Designing a minibinder for a VapA/VapB family protein

How can a helix grip the face of a beta sheet where greasy side chains lie among polar groups, charges and glycines? That is the problem this site poses on a VapA/VapB family virulence-associated protein from Caproicibacter fermentans.

Target sequence, possibly a single domain: MNEHETQGRILSDLRKALRPKMSTIEIDYFMQDIKFTSTKYPGDFSIIDVIFYQQWKVHIHDFKQYFSGDAGGIAGLGFGCGSGYLYTDDIEKLFRETKTFYWFSAEIVYYSIYFLGEKSKLLGHFQAYGGAPSVGGTGGGSGSWK

Starting binder: SPEEERIFKRDVDRLLDLFEEFPRLAGGNHPELRRMIEEALRFIAAGDPEAAERALDALERKLEEVRRQ

This is the structural model for those sequences.
């Protein structure tokens, strides 16, 4: 599956995951800022998933800062890791202003993390294809870059 | 209870920190380390903090052993 097909699938799956949580207008505002044309930075993620509770870490290869967050959501019991890319128009602003995040995973095919600031403004997103024993799921929580 | 929730989140955080060393040490292919991570995870999920912390201690010692090899 090529990159454009994968990105299109990620966006379609995200919209489906958001539909029960947000109005159509809110989804459209959130998703209009999700761009794959932003500067991308290679990185890695790790997750521990305890059914209704997840802890996440994301390291960006060229920076000392790392994201640490905890979330609620419905997923399995397990752990995972993988490599991917952070997409953001302003990485320093993302490091300073991230307060919450939303995560989403499609059956161990890919993991998506959306970093949000005040008023749920999208600051950037991380997309990864990792082999892990966890099942697909979605959730949200709080976190910051340290 | 708030104290139980705090211990649970602390133990998950400790497991995550230890797990982050796993890919670096064995390229993610160390069956005994994987089993020990799964055991710690099961005790955390079962709400047994004493067993969870013993499993985390054992995992930490094993990681130190592997690191020295």
């Amino acid at each position: 599956m090529n990159e454009h097909e994968t990105q299109g699938r990620i966006l379609s799956d995200l919209r489906k995951a958001l539909r029960p949580k947000m109005s159509t207008i809110e989804i459209d505002y959130f998703m209009q800022d999700i761009k794959f044309t932003s500067t991308k930075y290679p990185g890695d993620f790790s997750i521990i998933d305890v059914i209704f509770y997840q802890q996440w870490k994301v390291h960006i290869h060229d920076f000392k800062q790392y994201f640490s967050g905890d979330a609620g959501g419905i997923a399995g019991l397990g752990f995972g890791c993988g490599s991917g890319y952070l997409y953001t128009d302003d990485i320093e602003k993302l490091f300073r202003e991230t307060k919450t995040f939303y995560w989403f995973s499609a059956e161990i095919v890919y993991y998506s993390i959306y970093f949000l600031g005040e008023k749920s403004k999208l600051l950037g997103h991380f997309q990864a294809y990792g082999g892990a024993p966890s099942v697909g799921g979605t959730g949200g929580g709080s976190g910051s870059w340290k | 209870s708030p104290e139980e929730e705090r211990i649970f989140k602390r133990d998950v955080d400790r497991l995550l920190d230890l797990f982050e060393e796993f890919p670096r040490l064995a390229g993610g292919n160390h069956p005994e380390l994987r089993r020990m991570i799964e055991e710690a995870l099961r005790f955390i999920a079962a709400g047994d903090p004493e067993a969870a912390e013993r499993a985390l201690d054992a995992l930490e010692r094993k990681l130190e052993e592997v690191r020295r090899q």

The 69-residue binder meets the target through its first and second helices. All structures and outcomes here are computed predictions, untested by experiment. Each variant makes one edit to the template, the best design so far. Edited positions always belong to the binder.

1. Problem: Lys9, in the first helix, rests on target Tyr53 and forms a backbone hydrogen bond with target Gln55. What does Lys9Glu do? Solution: Predicted binding is about the same, and the template stays. Glu9 makes no lasting contact and the binder shifts, so new contacts elsewhere may offset those lost.

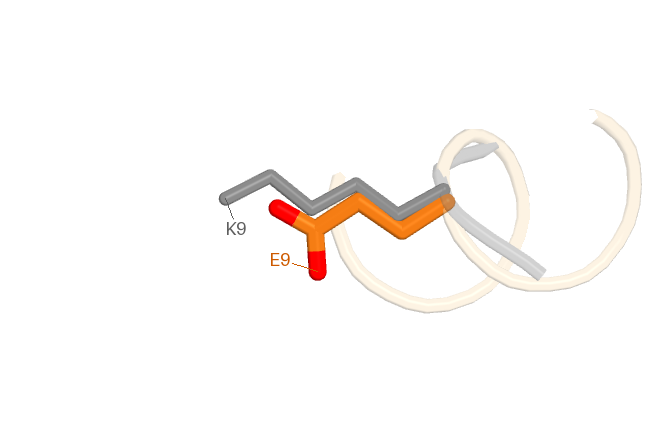
Lys9Glu with the old binder overlaid on the new pose and no target residue near enough to draw; close-ups show old side chains gray, new ones orange and target residues blue. Throughout, dashed lines are the polar contacts of just the one model drawn; the discussion ignores those that don't recur across predictions.

2. Problem: Leu15, in the first helix, touches target Ile48. How does Leu15Tyr fare? Solution: It is expected to be a weaker binder and is dropped. The variant cannot be placed reliably, so any explanation is tentative, but a hydroxyl-bearing ring may fit against isoleucine less well than leucine does.

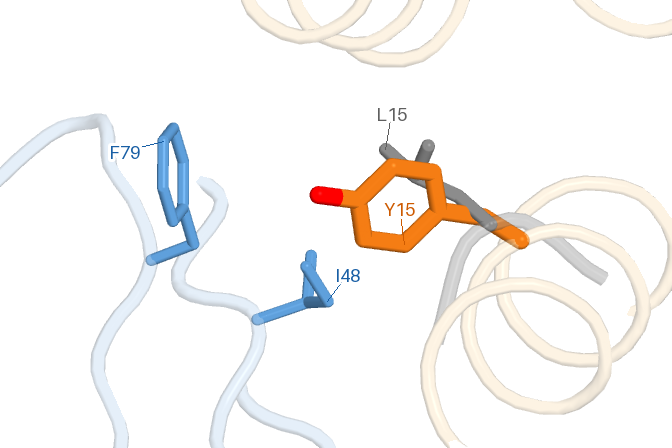
Leu15Tyr, overlaid on the earlier pose, with target Ile48 and Phe79.

3. Problem: Glu38, in the second helix, lies against target Phe79. What follows from Glu38Ile? Solution: The edit is predicted to diminish binding and is not kept. The binding position becomes uncertain, leaving no contacts to explain why. An aromatic neighbor evidently does not guarantee that a greasier residue will help.

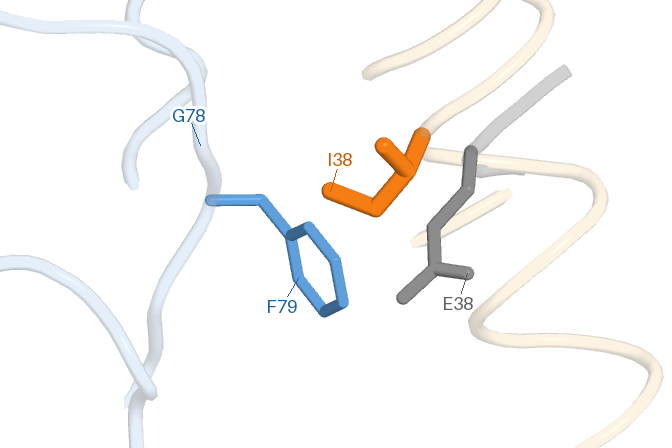
Glu38Ile with target Gly78 and Phe79.

4. Problem: Phe19, in the first helix, covers target Ser46, Ile48, Phe79, Gly80 and Cys81. What is the effect of Phe19Val? Solution: This is a better predicted binder and becomes the template. Val19 only grazes Ile48, Phe79 and Cys81, while binder Arg24 gains a salt bridge to target Asp44. Removing the ring may let the helix settle more comfortably.

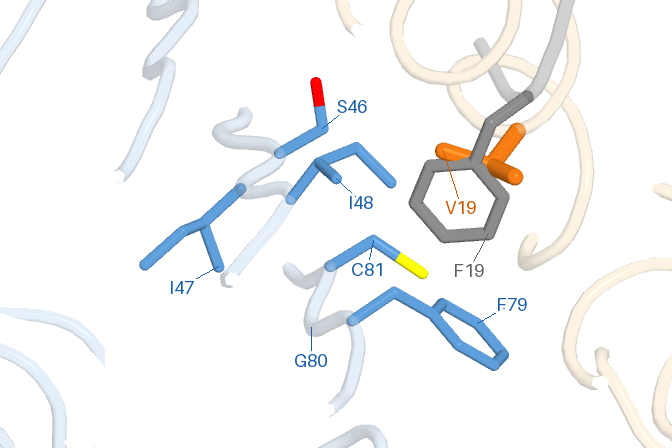
Phe19Val with target Ser46, Ile48, Phe79, Gly80 and Cys81.

5. Problem: In this template, Phe22 of the first helix contacts target Cys81. What happens with Phe22Lys? Solution: The edit is predicted to weaken binding, so Phe22 stays. No dependable bound structure emerges. Plausibly, a flexible, charged chain covers the cysteine less well than a nonpolar ring.

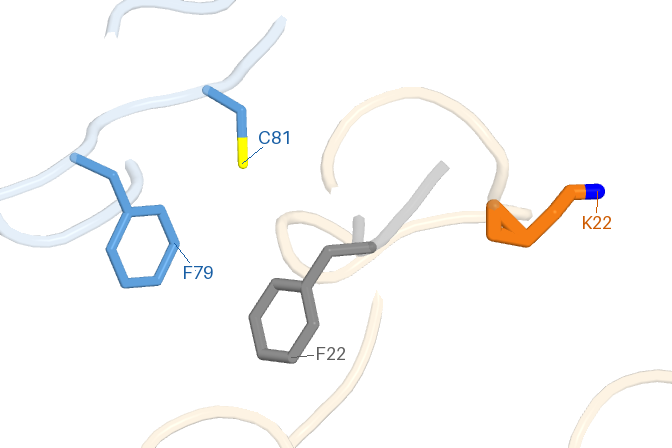
Phe22Lys, overlaid on the earlier pose, with target Phe79 and Cys81.

6. Problem: Leu15 still sits against target Ile48. What does Leu15Glu do? Solution: The variant is expected to be a much weaker binder and is discarded. Its placement is unresolved, but burying a carboxylate against isoleucine would probably cost favorable contact with water and offer no compensating charge.

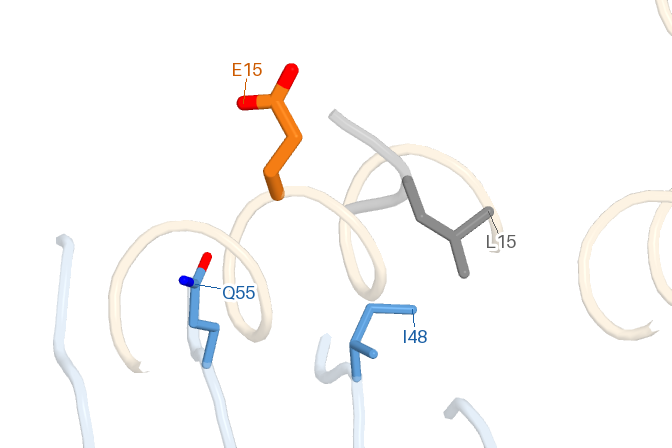
Leu15Glu, overlaid on the earlier pose, with target Ile48 and Gln55.

7. Problem: Leu41, in the second helix, rests on target Leu77 and Gly78. How does Leu41Phe compare? Solution: It is a far poorer predicted binder, and the template stands. The variant finds no trustworthy position. Glycine lets a partner approach the backbone closely, and a rigid ring may be too bulky for that fit.

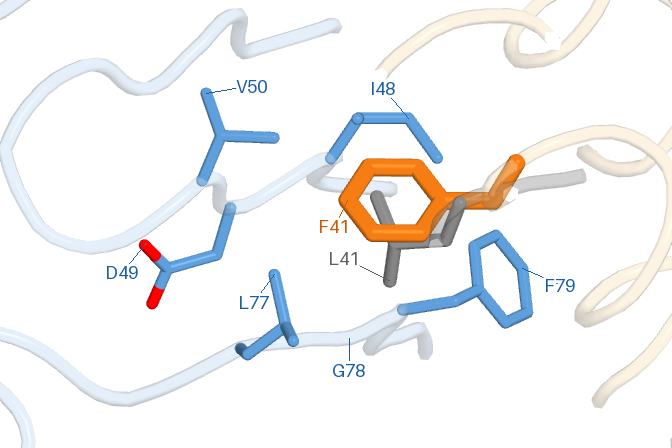
Leu41Phe with target Ile48, Val50, Leu77, Gly78 and Phe79.

8. Problem: Pro23, in the first helix, touches target Cys81. What comes of Pro23Gln? Solution: The edit is predicted to boost binding and joins Val19 in the template. Gln23 reaches Gly82 as well as Cys81, although the salt bridge from binder Arg24 to target Asp44 disappears. Longer reach may help, as may restoring the backbone NH that proline lacks.

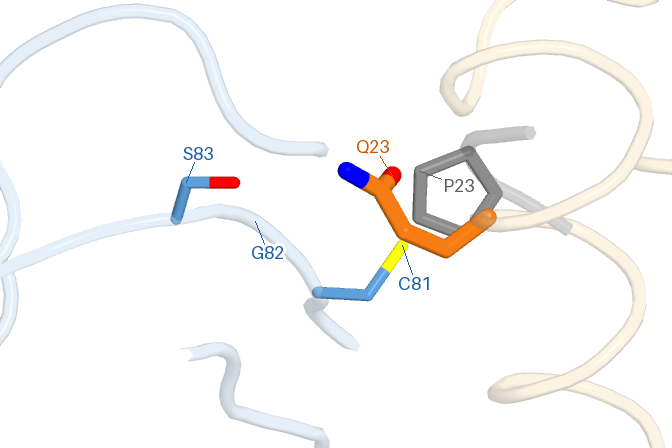
Pro23Gln with target Cys81, Gly82 and Ser83.

9. Problem: With Gln23 in place, Leu41 still meets target Leu77 and Gly78. What does Leu41Phe do in this setting? Solution: It is predicted to weaken binding sharply and is again rejected. The bound arrangement is once more uncertain, suggesting that the edit on the other helix has made no room for the ring.

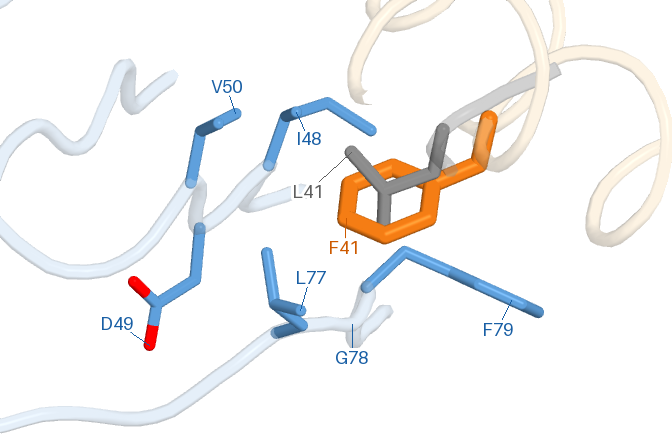
Leu41Phe with target Ile48, Val50, Leu77, Gly78 and Phe79.

10. Problem: Leu41Lys puts a flexible, charged chain where leucine meets target Leu77 and Gly78. What results? Solution: A much weaker binder is expected, so Leu41 remains. This variant also lacks a reliable placement. Taken with phenylalanine, it suggests that the position needs both the shape and the nonpolar character of leucine.

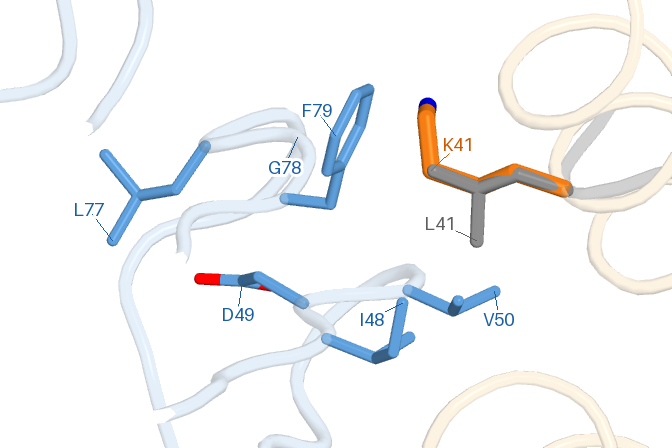
Leu41Lys with target Ile48, Val50, Leu77, Gly78 and Phe79.

11. Problem: Leu16, in the first helix, spans target Ser46, Ile47, Ile48, Gln55 and Lys57. What is the effect of Leu16Phe? Solution: The variant is a poorer predicted binder and is set aside. Phe16 touches the same residues, but binder Val12 loses target Ile48, and binder Asp17 loses its salt bridge to target Lys57. The ring may wedge its neighbors away.

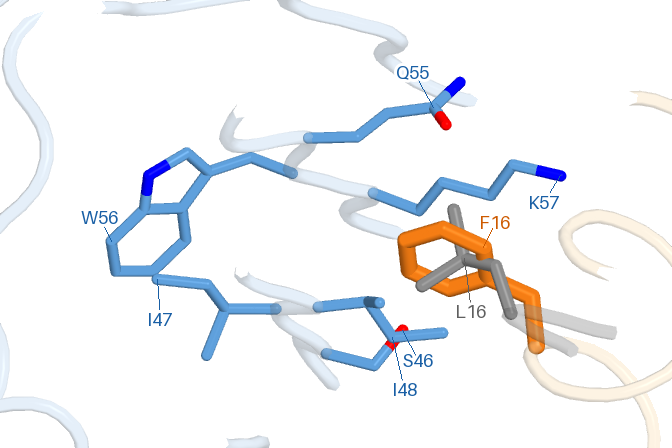
Leu16Phe with target Ser46, Ile47, Ile48, Gln55 and Lys57.

12. Problem: Leu16Asn puts a small amide where leucine meets that same patch, including target Ser46 and Gln55. How does it fare? Solution: The edit is predicted to strengthen binding and is carried forward. Asn16 hydrogen bonds to Ser46 and Gln55, including the latter's backbone, while retaining contact with Ile48 and Lys57. It probably satisfies polar groups that leucine and phenylalanine can only cover.

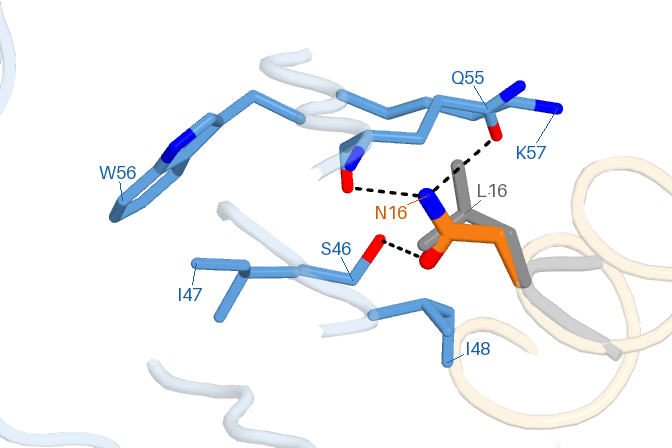
Leu16Asn with target Ser46, Ile47, Ile48, Gln55 and Lys57.

13. Problem: Beside the new Asn16, Leu15 keeps its contact with target Ile48. What does Leu15Trp do? Solution: It is predicted to diminish binding greatly and is dropped. The model cannot settle on how it binds. With tyrosine and glutamate also disfavored, this position seems to suit a moderately sized aliphatic side chain.

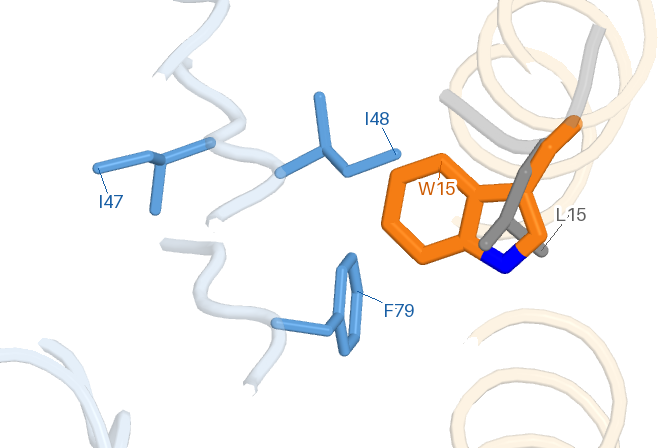
Leu15Trp with target Ile47, Ile48 and Phe79.

14. Problem: Gln23 lies on target Cys81 and Gly82. What follows from Gln23Glu, which keeps the shape but adds a charge? Solution: The variant is expected to be a weaker binder, and Gln23 stays. Glu23 preserves those contacts but sits near target Asp44, so repulsion is the likely cause. Binder Glu20 also loses its hydrogen bond to target His59.

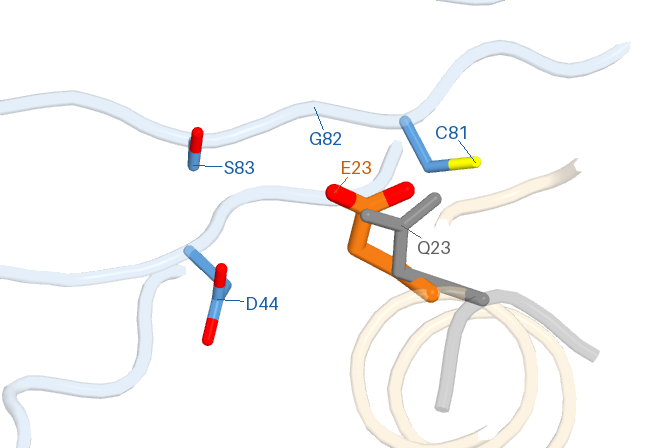
Gln23Glu with target Asp44, Cys81, Gly82 and Ser83.

15. Problem: Val12, in the first helix, nestles against target Ile48, Tyr53 and Gln55. How does Val12Gln compare? Solution: It is a much poorer predicted binder and is not adopted. Gln12 touches Ile48 and Val50 and hydrogen bonds to the Tyr53 backbone, while binder Lys9 loses contact with Tyr53. The new bond probably cannot repay placing a longer, polar chain in a greasy patch.

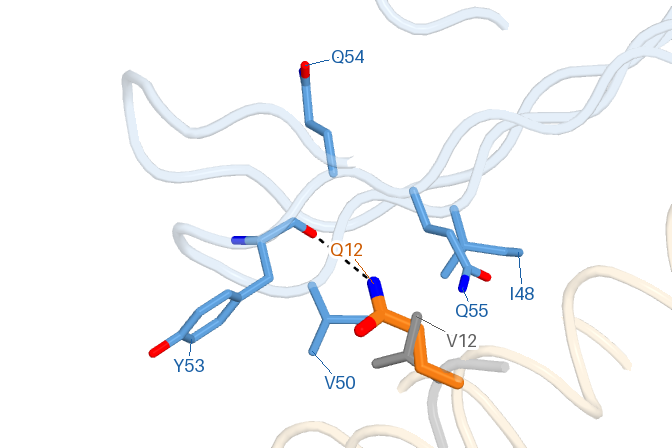
Val12Gln with target Ile48, Val50, Tyr53 and Gln55.

16. Problem: Glu20, in the first helix, leans on target Lys57 and hydrogen bonds to target His59. What does Glu20Leu do? Solution: The edit is predicted to boost binding and enters the template. Leu20 lies across target Asp44, Phe45, Ser46 and His59, and binder Asp17 now rests against Lys57. Broader packing, and perhaps one less negative charge near Asp44, appears to outweigh the lost hydrogen bond.

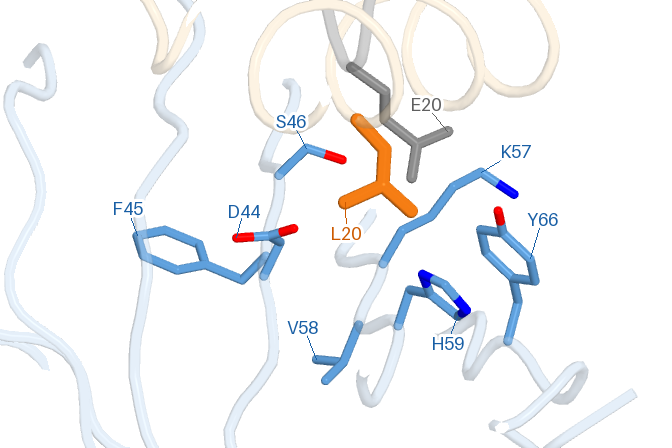
Glu20Leu with target Asp44, Phe45, Ser46, Lys57 and His59.

The best design combines Phe19Val, Pro23Gln, Leu16Asn and Glu20Leu. It is expected to be a much stronger binder than the start, and its interface is modelled with confidence.

Final binder: SPEEERIFKRDVDRLNDLVLEFQRLAGGNHPELRRMIEEALRFIAAGDPEAAERALDALERKLEEVRRQ

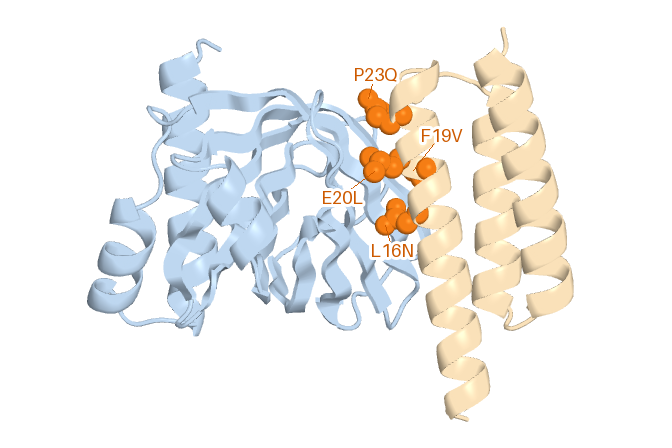
The final complex, with the target pale blue, the binder pale orange and side chains that differ from the start as orange spheres.

For this target, the predictions favor compact nonpolar residues at the close contacts: binder Val12 and Leu15 on target Ile48, Val19 near Phe79 and Cys81, and Leu41 on Leu77 and Gly78. Binder Phe22 suits target Phe79 and Cys81, and Leu20 suits the surface between Asp44 and His59. Binder Phe8 also covers target Val50, Phe52 and Tyr53, though it is never varied.

Polar residues are favored where they find matching partners: binder Asn16 with target Ser46, Gln55 and nearby backbone, and neutral Gln23 with the Gly82 backbone. Binder Asp13 and Asp17, also never varied, form salt bridges to target Lys57.

The predictions argue against aromatic rings at binder positions 15, 16, 19 and 41, charges at 15, 22 and 41, glutamine at 12, isoleucine in place of Glu38, and a negative charge at 23, close to target Asp44.